The target was an SRPBCC family protein from Actinomycetota, or possibly one domain of it: MTRVRAERDASGSVAEAETVWYEPARWASWVEGFGHVVSIQGPWPQAGAEVIWQSRPGGRGRVTERVVSHEPGAGQELEVTDDSLTGRQTVRFEALADGVSVSVVLDYRLRRRLPAGALVDRLFIRRALADSLRRTLGRFAAELADR

The starting design was a 66-residue minibinder: MDERDIREQLEDNEEDFALILKYFEKEMKENKGASPEKRARIVARYREIFIRQLEDFIAFLERVAQ

Structure prediction before any mutation:
């Protein structure tokens, strides 16, 4: 498992952040590479629900997110699979004096088997994913400010 | 350099070093029975990777001090 992390402070309450985070109609505004929703099955964002969405060309392909756990007011854990990786993604929301802290951890494996000697490639991929996640959180903070 | 930029660089450095250590251990384990020459080449490659990563981190520390 390889880890990427991102954290962003934003305006608003935990409840307001959760509303924006879990609303599929808003994802096109802040999720990097988002194309469109393919399907939503089950009681999204609760445990057991599944969302499948299609990324824009050159991105993640078809992204499957299956809810492992959801704690209202605190966060959500997903099993995530896309063209490149499979992993576990956790979002957490914490109240701040004047806003909310949103943090994401993704623990992943690449789906393509690479030899151990491809470490430089693995380092570049990790940094690209971390940068992408940080950009998405920046756009999320902007979306939340404009709610 | 603001506090968010510093935090992000520290997190990236931590995770990058963790990945390097993980794959060094994995590659040495996979080559336990390899020739001493092959094992030495692996060690030399990882030594170079560690040095470059550390040099980048030191450069970051110097920027923070300014």
């Amino acid at each position: 498992m390889t880890r990427v992390r991102a954290e962003r402070d934003a305006s608003g309450s935990v409840a307001e952040a959760e509303t924006v985070w879990y609303e599929p109609a808003r994802w096109a505004s802040w999720v990097e590479g988002f194309g469109h929703v393919v399907s939503i099955q089950g009681p999204w964002p609760q445990a057991g629900a599944e969302v499948i969405w299609q990324s824009r060309p050159g991105g993640r392909g078809r992204v499957t997110e299956r809810v492992v756990s959801h704690e209202p007011g605190a966060g959500q854990e997903l099993e995530v699979t896309d063209d490149s990786l499979t992993g576990r993604q956790t979002v957490r929301f914490e109240a701040l004096a004047d806003g909310v802290s949103v943090s994401v951890v993704l623990d992943y494996r690449l789906r393509r088997r690479l030899p151990a000697g491809a470490l430089v490639d693995r380092l570049f991929i990790r940094r690209a994913l971390a940068d992408s996640l940080r950009r998405t959180l920046g756009r999320f903070a902007a979306e939340l400010a404009d709610r | 350099m603001d506090e968010r930029d510093i935090r992000e660089q520290l997190e990236d450095n931590e995770e990058d070093f963790a990945l390097i250590l993980k794959y060094f251990e994995k590659e040495m384990k996979e080559n336990k029975g390899a020739s001493p020459e092959k094992r030495a080449r692996i060690v030399a490659r990882y030594r170079e990777i560690f040095i470059r990563q550390l040099e980048d981190f030191i450069a970051f520390l110097e920027r923070v001090a300014q």

The site on the target was rich in arginine. Its helical part carried Arg122, Arg126, Arg127 and Arg134, along with Ala130, Asp131 and a hydrophobic patch of Leu119, Val120 and Leu123. Its strand part supplied Thr2, Arg3, Arg5, Glu7, Arg8 and Asp9, while Met1 and Ala116 lay in loops. The binder met this surface mainly through its first helix. All structures here were computed, and every statement about binding rests on a prediction for the modelled interface, with nothing measured.

## Variant 1: R4E+D16H

R4E+D16H, both in the first helix, gave far lower predicted affinity than the starting design. The binder's Arg4 had rested against the like-charged target Arg8, while Asp16 had touched target Leu123 and formed salt bridges with Arg126 and Arg127. The variant could not be placed reliably, so its contacts are unknown. Losing the charge at position 16 is a plausible cause, but the changes were not separated.

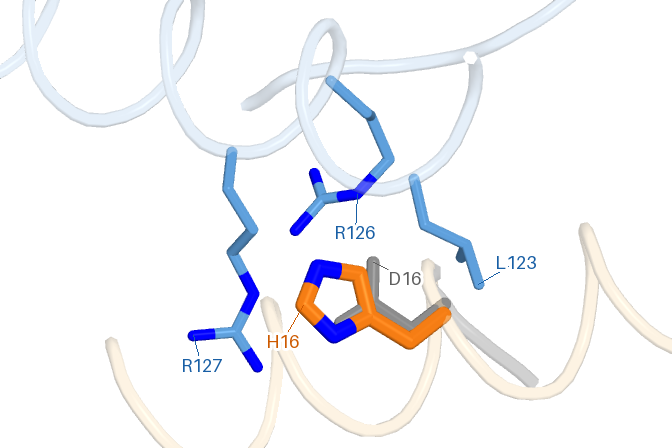
D16H overlaid on the earlier design's pose, with the old side chain gray, the new one orange, and target Leu123, Arg126 and Arg127 blue. Each close-up shows one of several predicted models, with close polar atoms joined by dashes; some don't hold up in repeat predictions, and the text doesn't count them.

## Variant 2: R7Y+E14L

R7Y+E14L scored below the starting design, which remained the running best. In the binder's first helix, Arg7 had only grazed target Glu7, whereas Glu14 had made a salt bridge with target Arg5. Neither replacement kept a stable contact. Leucine cannot pair with an arginine's charge, which may explain the drop, although the tyrosine could have contributed.

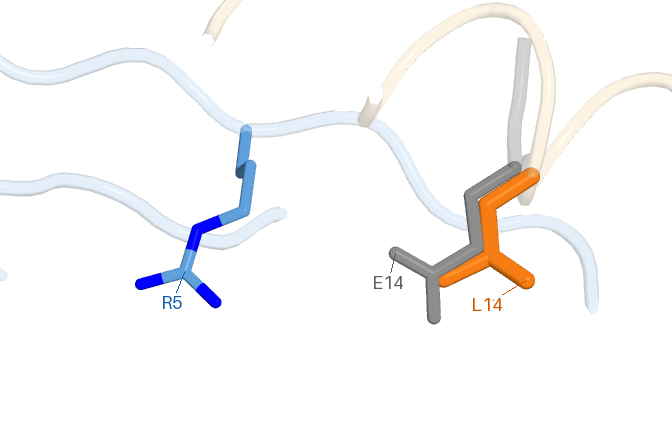
E14L beside target Arg5.

## Variant 3: E8D

E8D left predicted affinity about the same and was not kept. The binder's Glu8 had lain against target Arg134, and the shorter aspartate held that contact while adding a salt bridge. Binder Arg7 also settled against target Glu7 and hydrogen-bonded to its backbone. These extra contacts would suggest a gain, so they do not explain the flat result.

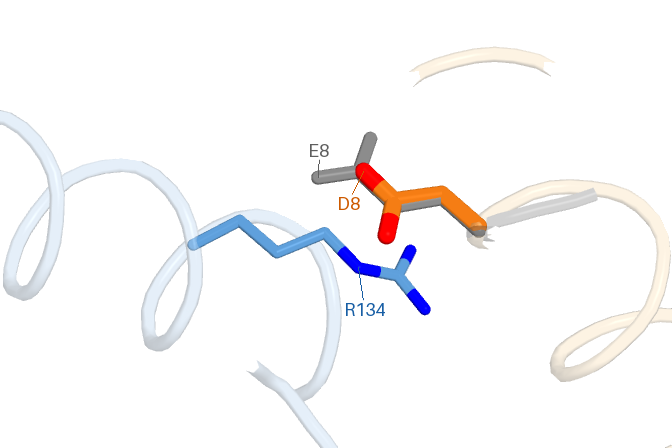
E8D next to target Arg134.

## Variant 4: E14S

With E14S alone, predicted affinity was lower than for the running best. Serine, short and uncharged, lost the salt bridge to target Arg5 and found no other lasting partner. New packing between binder Asp16 and target Arg127 did not compensate. This single change suggests that the acid at position 14 was useful, in agreement with the variant containing E14L.

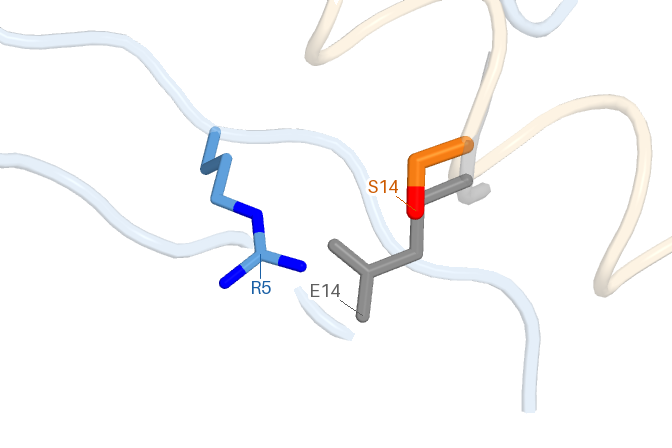
E14S shown with target Arg5.

## Variant 5: I20V

I20V scored level with the running best and was set aside. Valine is one carbon smaller than isoleucine but still reached target Leu119 and Leu123 from the first helix. Ile49, in the binder's second helix, lost its contact with Leu119. The hydrophobic patch apparently tolerated a little less bulk.

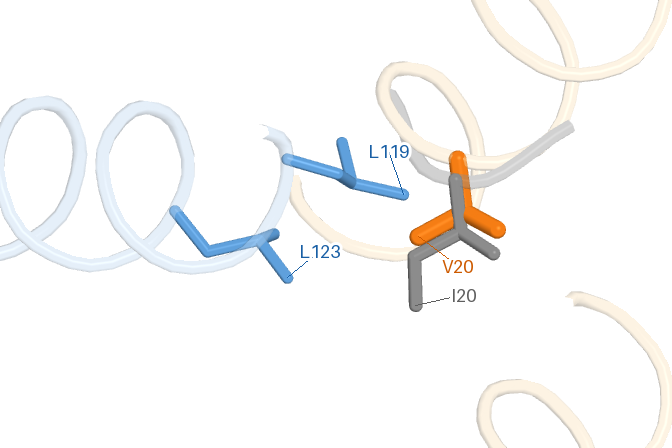
I20V with target Leu119 and Leu123.

## Variant 6: R7M+K22L

The pair R7M+K22L lowered predicted affinity. Methionine lost the binder's faint contact with target Glu7, and leucine only brushed target Met1, whose backbone had accepted a hydrogen bond from Lys22. Both changes swapped a charged side chain for a nonpolar one near polar groups, but this variant could not show which was responsible.

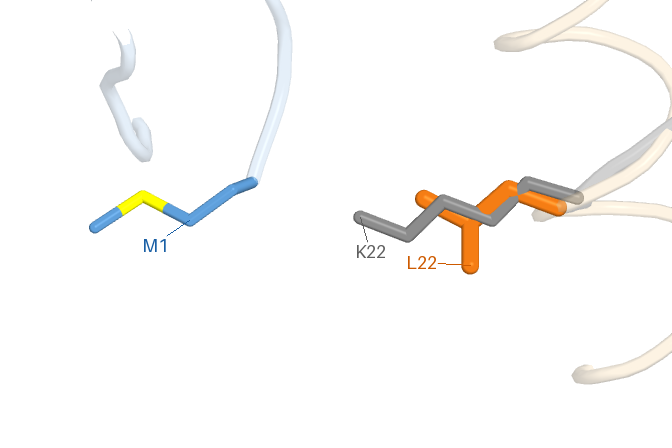
K22L near target Met1.

## Variant 7: D12G

D12G scored below the running best, still the starting design. The binder's Asp12 had bridged to target Arg126, Arg127 and Arg134 at once, despite lying near target Asp131. Glycine hardly reached Arg126.

Elsewhere, binder Glu8 moved from target Arg134 to Ala6, Glu14 lost its bridge to target Arg5, and Arg4 gained bridges to target Glu7 and Asp9. Removing the partner of the arginine cluster probably outweighed those gains, and glycine may also have loosened the helix.

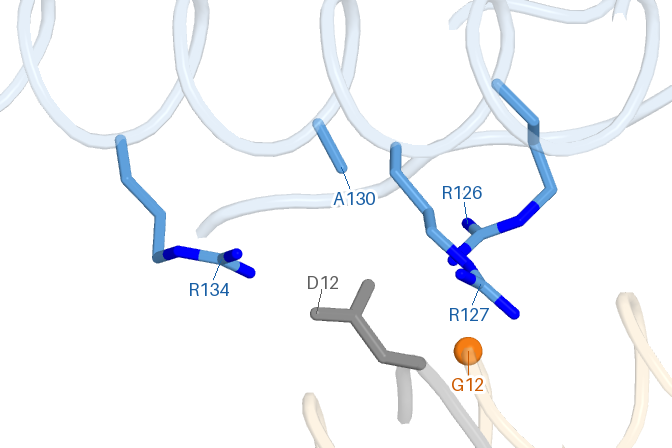
D12G among target Arg126, Arg127, Ala130 and Arg134.

## Variant 8: K22F

Predicted affinity hardly moved with K22F, and the lysine stayed. Phenylalanine gave up the hydrogen bond to the backbone of target Met1 and made no persistent contact of its own. That bond therefore seemed dispensable, which casts some suspicion on R7M in variant 6 without proving it responsible.

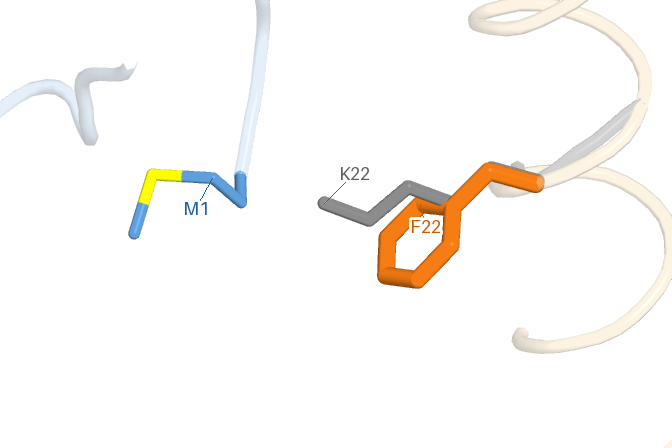
K22F alongside target Met1.

## Variant 9: Q9E

Q9E gave higher predicted affinity and became the running best. The binder's Gln9, in the first helix, had made no consistent contact, but glutamate formed a salt bridge with target Arg127. Binder Glu11 also gained a bridge to target Arg134. Glutamine and glutamate are nearly the same size, so the benefit most likely came from bringing another negative charge to the arginine cluster.

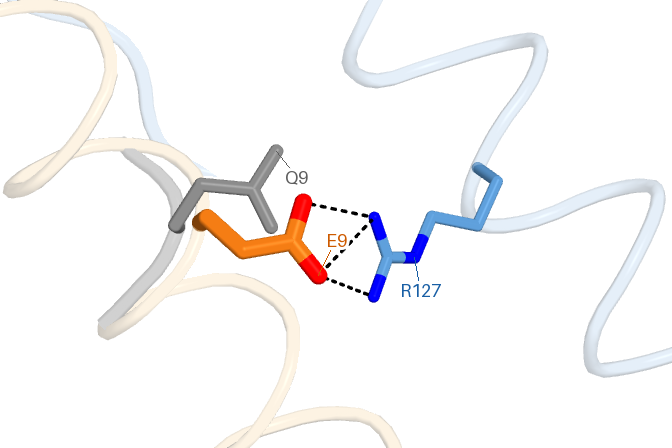
Q9E beside target Arg127.

## Variant 10: E8D

On the design carrying Q9E, E8D scored about the same as the running best and was not adopted. As before, aspartate kept the packing against target Arg134 and added a salt bridge. Either acid seemed to suit this position, perhaps because both put the same charge near that arginine.

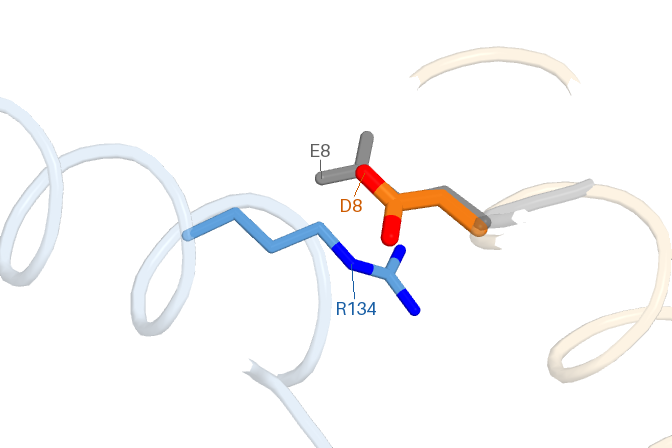
E8D with target Arg134.

## Variant 11: R4Q+E8D

R4Q+E8D scored above the running best, and both changes were carried forward with Q9E. The binder's Arg4 had pressed against target Arg8, putting two positive charges together. Neutral Gln4 instead hydrogen-bonded to the backbone of target Glu7, while Asp8 bridged to target Arg134.

Since E8D alone had made no clear difference on this same background, the gain points to R4Q, at least in the presence of Asp8. Relief of the repulsion and the new hydrogen bond are both reasonable explanations.

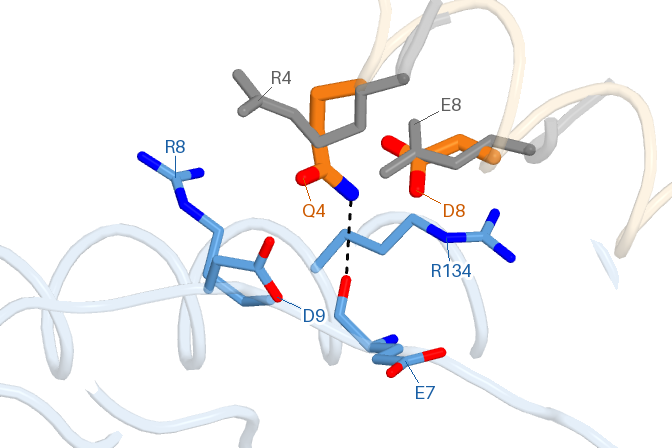
R4Q+E8D with target Glu7, Arg8, Asp9 and Arg134.

## Variant 12: E11I

E11I raised predicted affinity and joined the running best. The binder's Glu11 had lain on target Arg5 and bridged to Arg134, but it was also close to the negative target Glu7. Isoleucine gave up the bridge and packed against both Arg5 and Glu7, and binder Arg7 gained a salt bridge to Glu7.

A nonpolar side chain probably suited this spot because it could rest on the carbon stems of those charged residues while repelling neither. Even on an arginine-rich surface, the nearest neighbours can count against an acid.

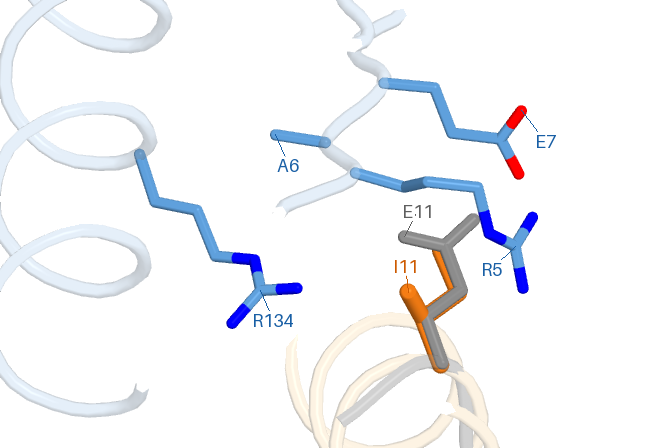
E11I among target Arg5, Ala6, Glu7 and Arg134.

## Variant 13: Q4R+D12W

Q4R+D12W scored far below the running best. Binder Arg4 returned to its like-charge contact with target Arg8. Trp12 lay across target Arg127, Ala130 and Arg134 and hydrogen-bonded to the backbone of Arg5, but the salt bridges of Asp12 were gone. Binder Asp8 also lost target Arg134, and Ile11 lost target Glu7.

New bridges from binder Asp5 and Glu9 to Arg134, and from Glu15 to Arg126, did not rescue the variant. Both changes plausibly hurt, one by restoring repulsion and the other by forcing a bulky ring among the arginines.

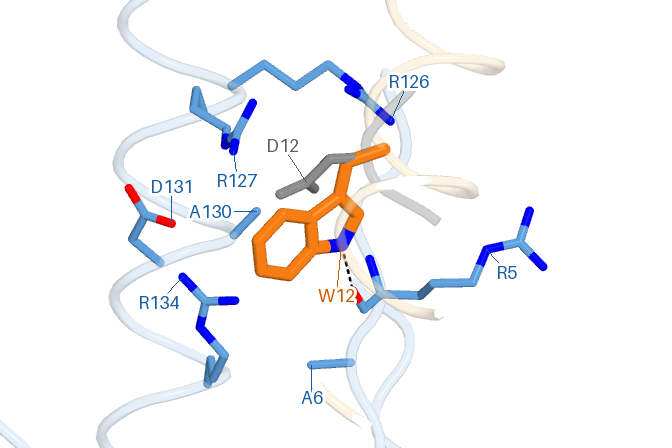
D12W with target Arg5, Ala6, Arg126, Arg127, Ala130, Asp131 and Arg134.

## Variant 14: D16F

Predicted affinity was far lower with D16F. The binder's Asp16 had sat on target Leu123 while pairing with Arg126 and Arg127, and the variant yielded no trustworthy arrangement of the complex. The nearby leucine might seem to invite an aromatic ring, but this result, like that of R4E+D16H, suggests that the position needed a small acid for the two arginines.

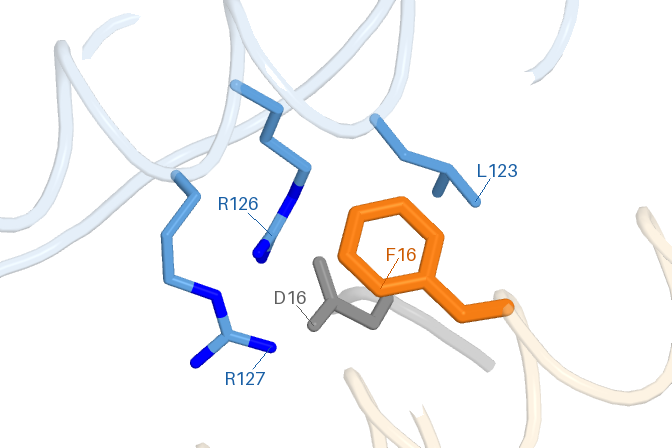
D16F near target Leu123, Arg126 and Arg127.

## Variant 15: D12N+I20W

D12N+I20W came out roughly level with the running best and was not kept. Binder Asn12 lost the salt bridges but hydrogen-bonded to target Arg126 and Arg134 and still lay against Arg127. Trp20 touched target Leu119 but not Leu123, and binder Tyr23 lost Leu119. Binder Glu15 gained contacts with target Val4, the Arg5 backbone and Arg126.

A neutral polar residue of aspartate's size may therefore be enough at position 12, although the two changes could have offset each other.

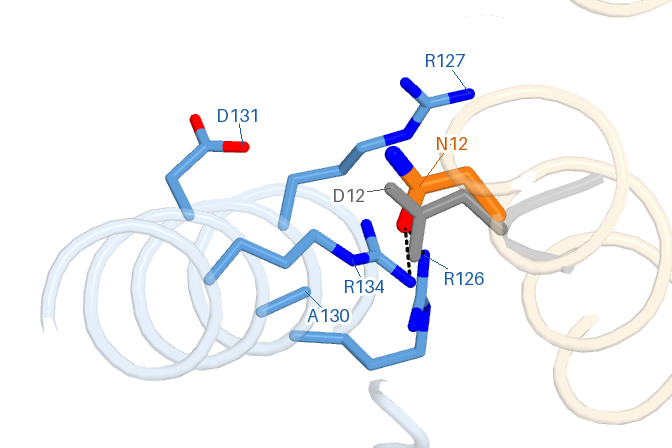
D12N among target Arg126, Arg127, Ala130, Asp131 and Arg134.

## Variant 16: K22T

K22T made no real difference to predicted affinity, so the running best stood. Threonine lost the hydrogen bond to target Met1 and had no regular partner, while binder Arg7 added packing against target Glu7. As with K22F, this edge of the interface appeared to contribute little.

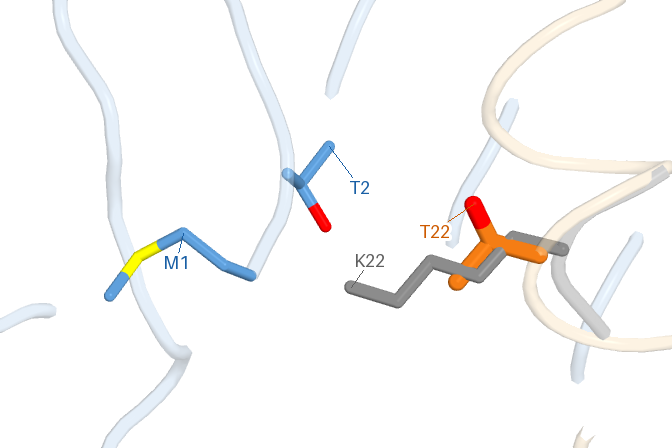
K22T beside target Met1 and Thr2.

## Variant 17: D12P+Y46D

D12P+Y46D fell far below the running best in predicted affinity. No dependable model of the complex emerged, so the reasons are inferred from the old contacts. Proline removed the binder's bridges from position 12 to target Arg126, Arg127 and Arg134, and it tends to disrupt helices. In the second helix, aspartate put a charge where Tyr46 had covered target Leu119. Either could have done the damage.

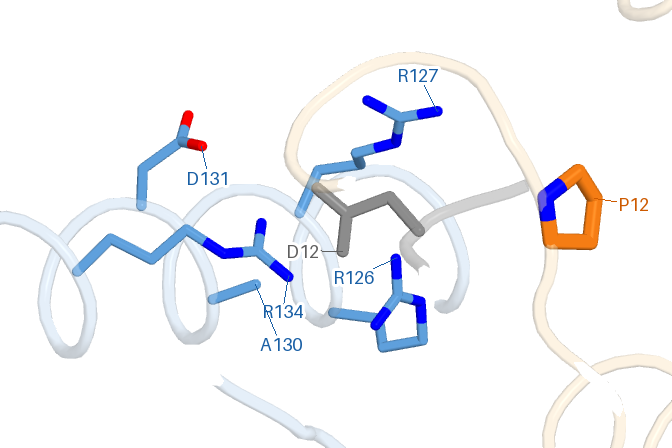
D12P overlaid on the earlier design's pose, with target Arg126, Arg127, Ala130, Asp131 and Arg134.

## Variant 18: R7H+Y46F

R7H+Y46F scored on a par with the running best and was not carried forward. Binder His7 replaced the salt bridge to target Glu7 with a hydrogen bond. Phe46 stayed against target Leu119, and binder Ile49 picked up target Val120. Each replacement preserved a version of the old contact, and the tyrosine hydroxyl seemed unnecessary.

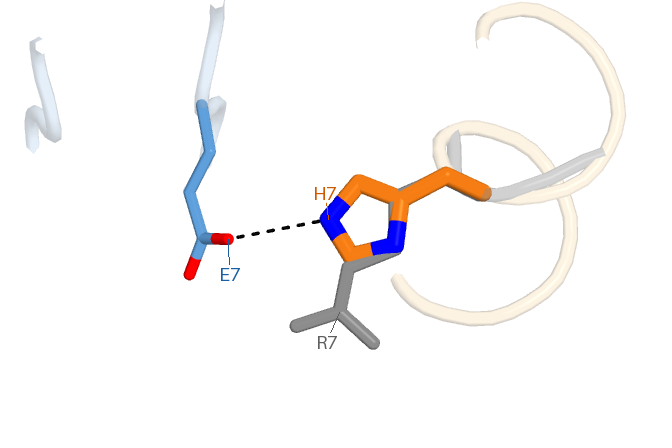
R7H next to target Glu7.

## The final design and what the target favored

The best design overall was variant 12, carrying R4Q+E8D+Q9E+E11I. Its predicted affinity was far higher than that of the start, and its interface was modelled with confidence.

Its sequence was: MDEQDIRDELIDNEEDFALILKYFEKEMKENKGASPEKRARIVARYREIFIRQLEDFIAFLERVAQ

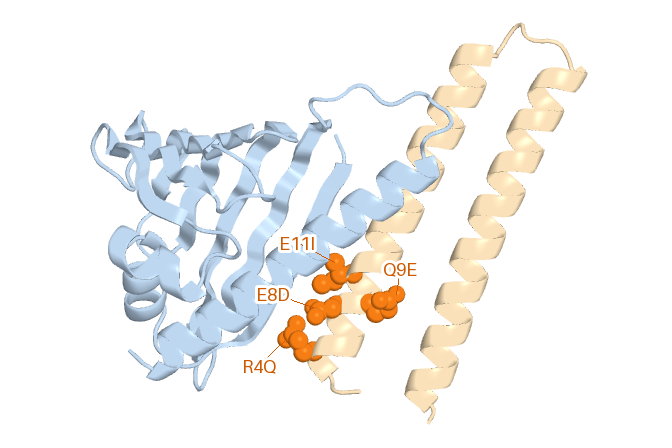
The whole final complex, with the target pale blue, the binder pale orange and the side chains that differ from the start as orange spheres.

The predictions favored a helix with an acidic face toward the target's arginines. Binder Glu9, Asp12 and Asp16 served the cluster of Arg126, Arg127 and Arg134, with either acid acceptable at position 8, while Glu14 and Glu15 paired with target Arg5. Near target Glu7 and Arg8, neutral residues did better: glutamine at binder position 4 and isoleucine at 11. Position 7 seemed to suit a side chain able to bond with Glu7, though it was never changed alone.

Binder Leu19, Ile20, Tyr23, Tyr46 and Ile49 covered the hydrophobic patch around target Leu119 and Leu123. Conservative nonpolar swaps were tolerated at 20 and 46, and position 22 accepted both phenylalanine and threonine. Positions 15, 19, 23 and 49 were never varied, so their roles rest on modelled contacts alone.

The predictions argued against removing the acid at 14 or 16, and against placing like charges beside target Glu7 or Arg8. At position 12, every variant with glycine, proline or tryptophan scored lower, and the designs that held up kept a small polar side chain able to bond with the surrounding arginines.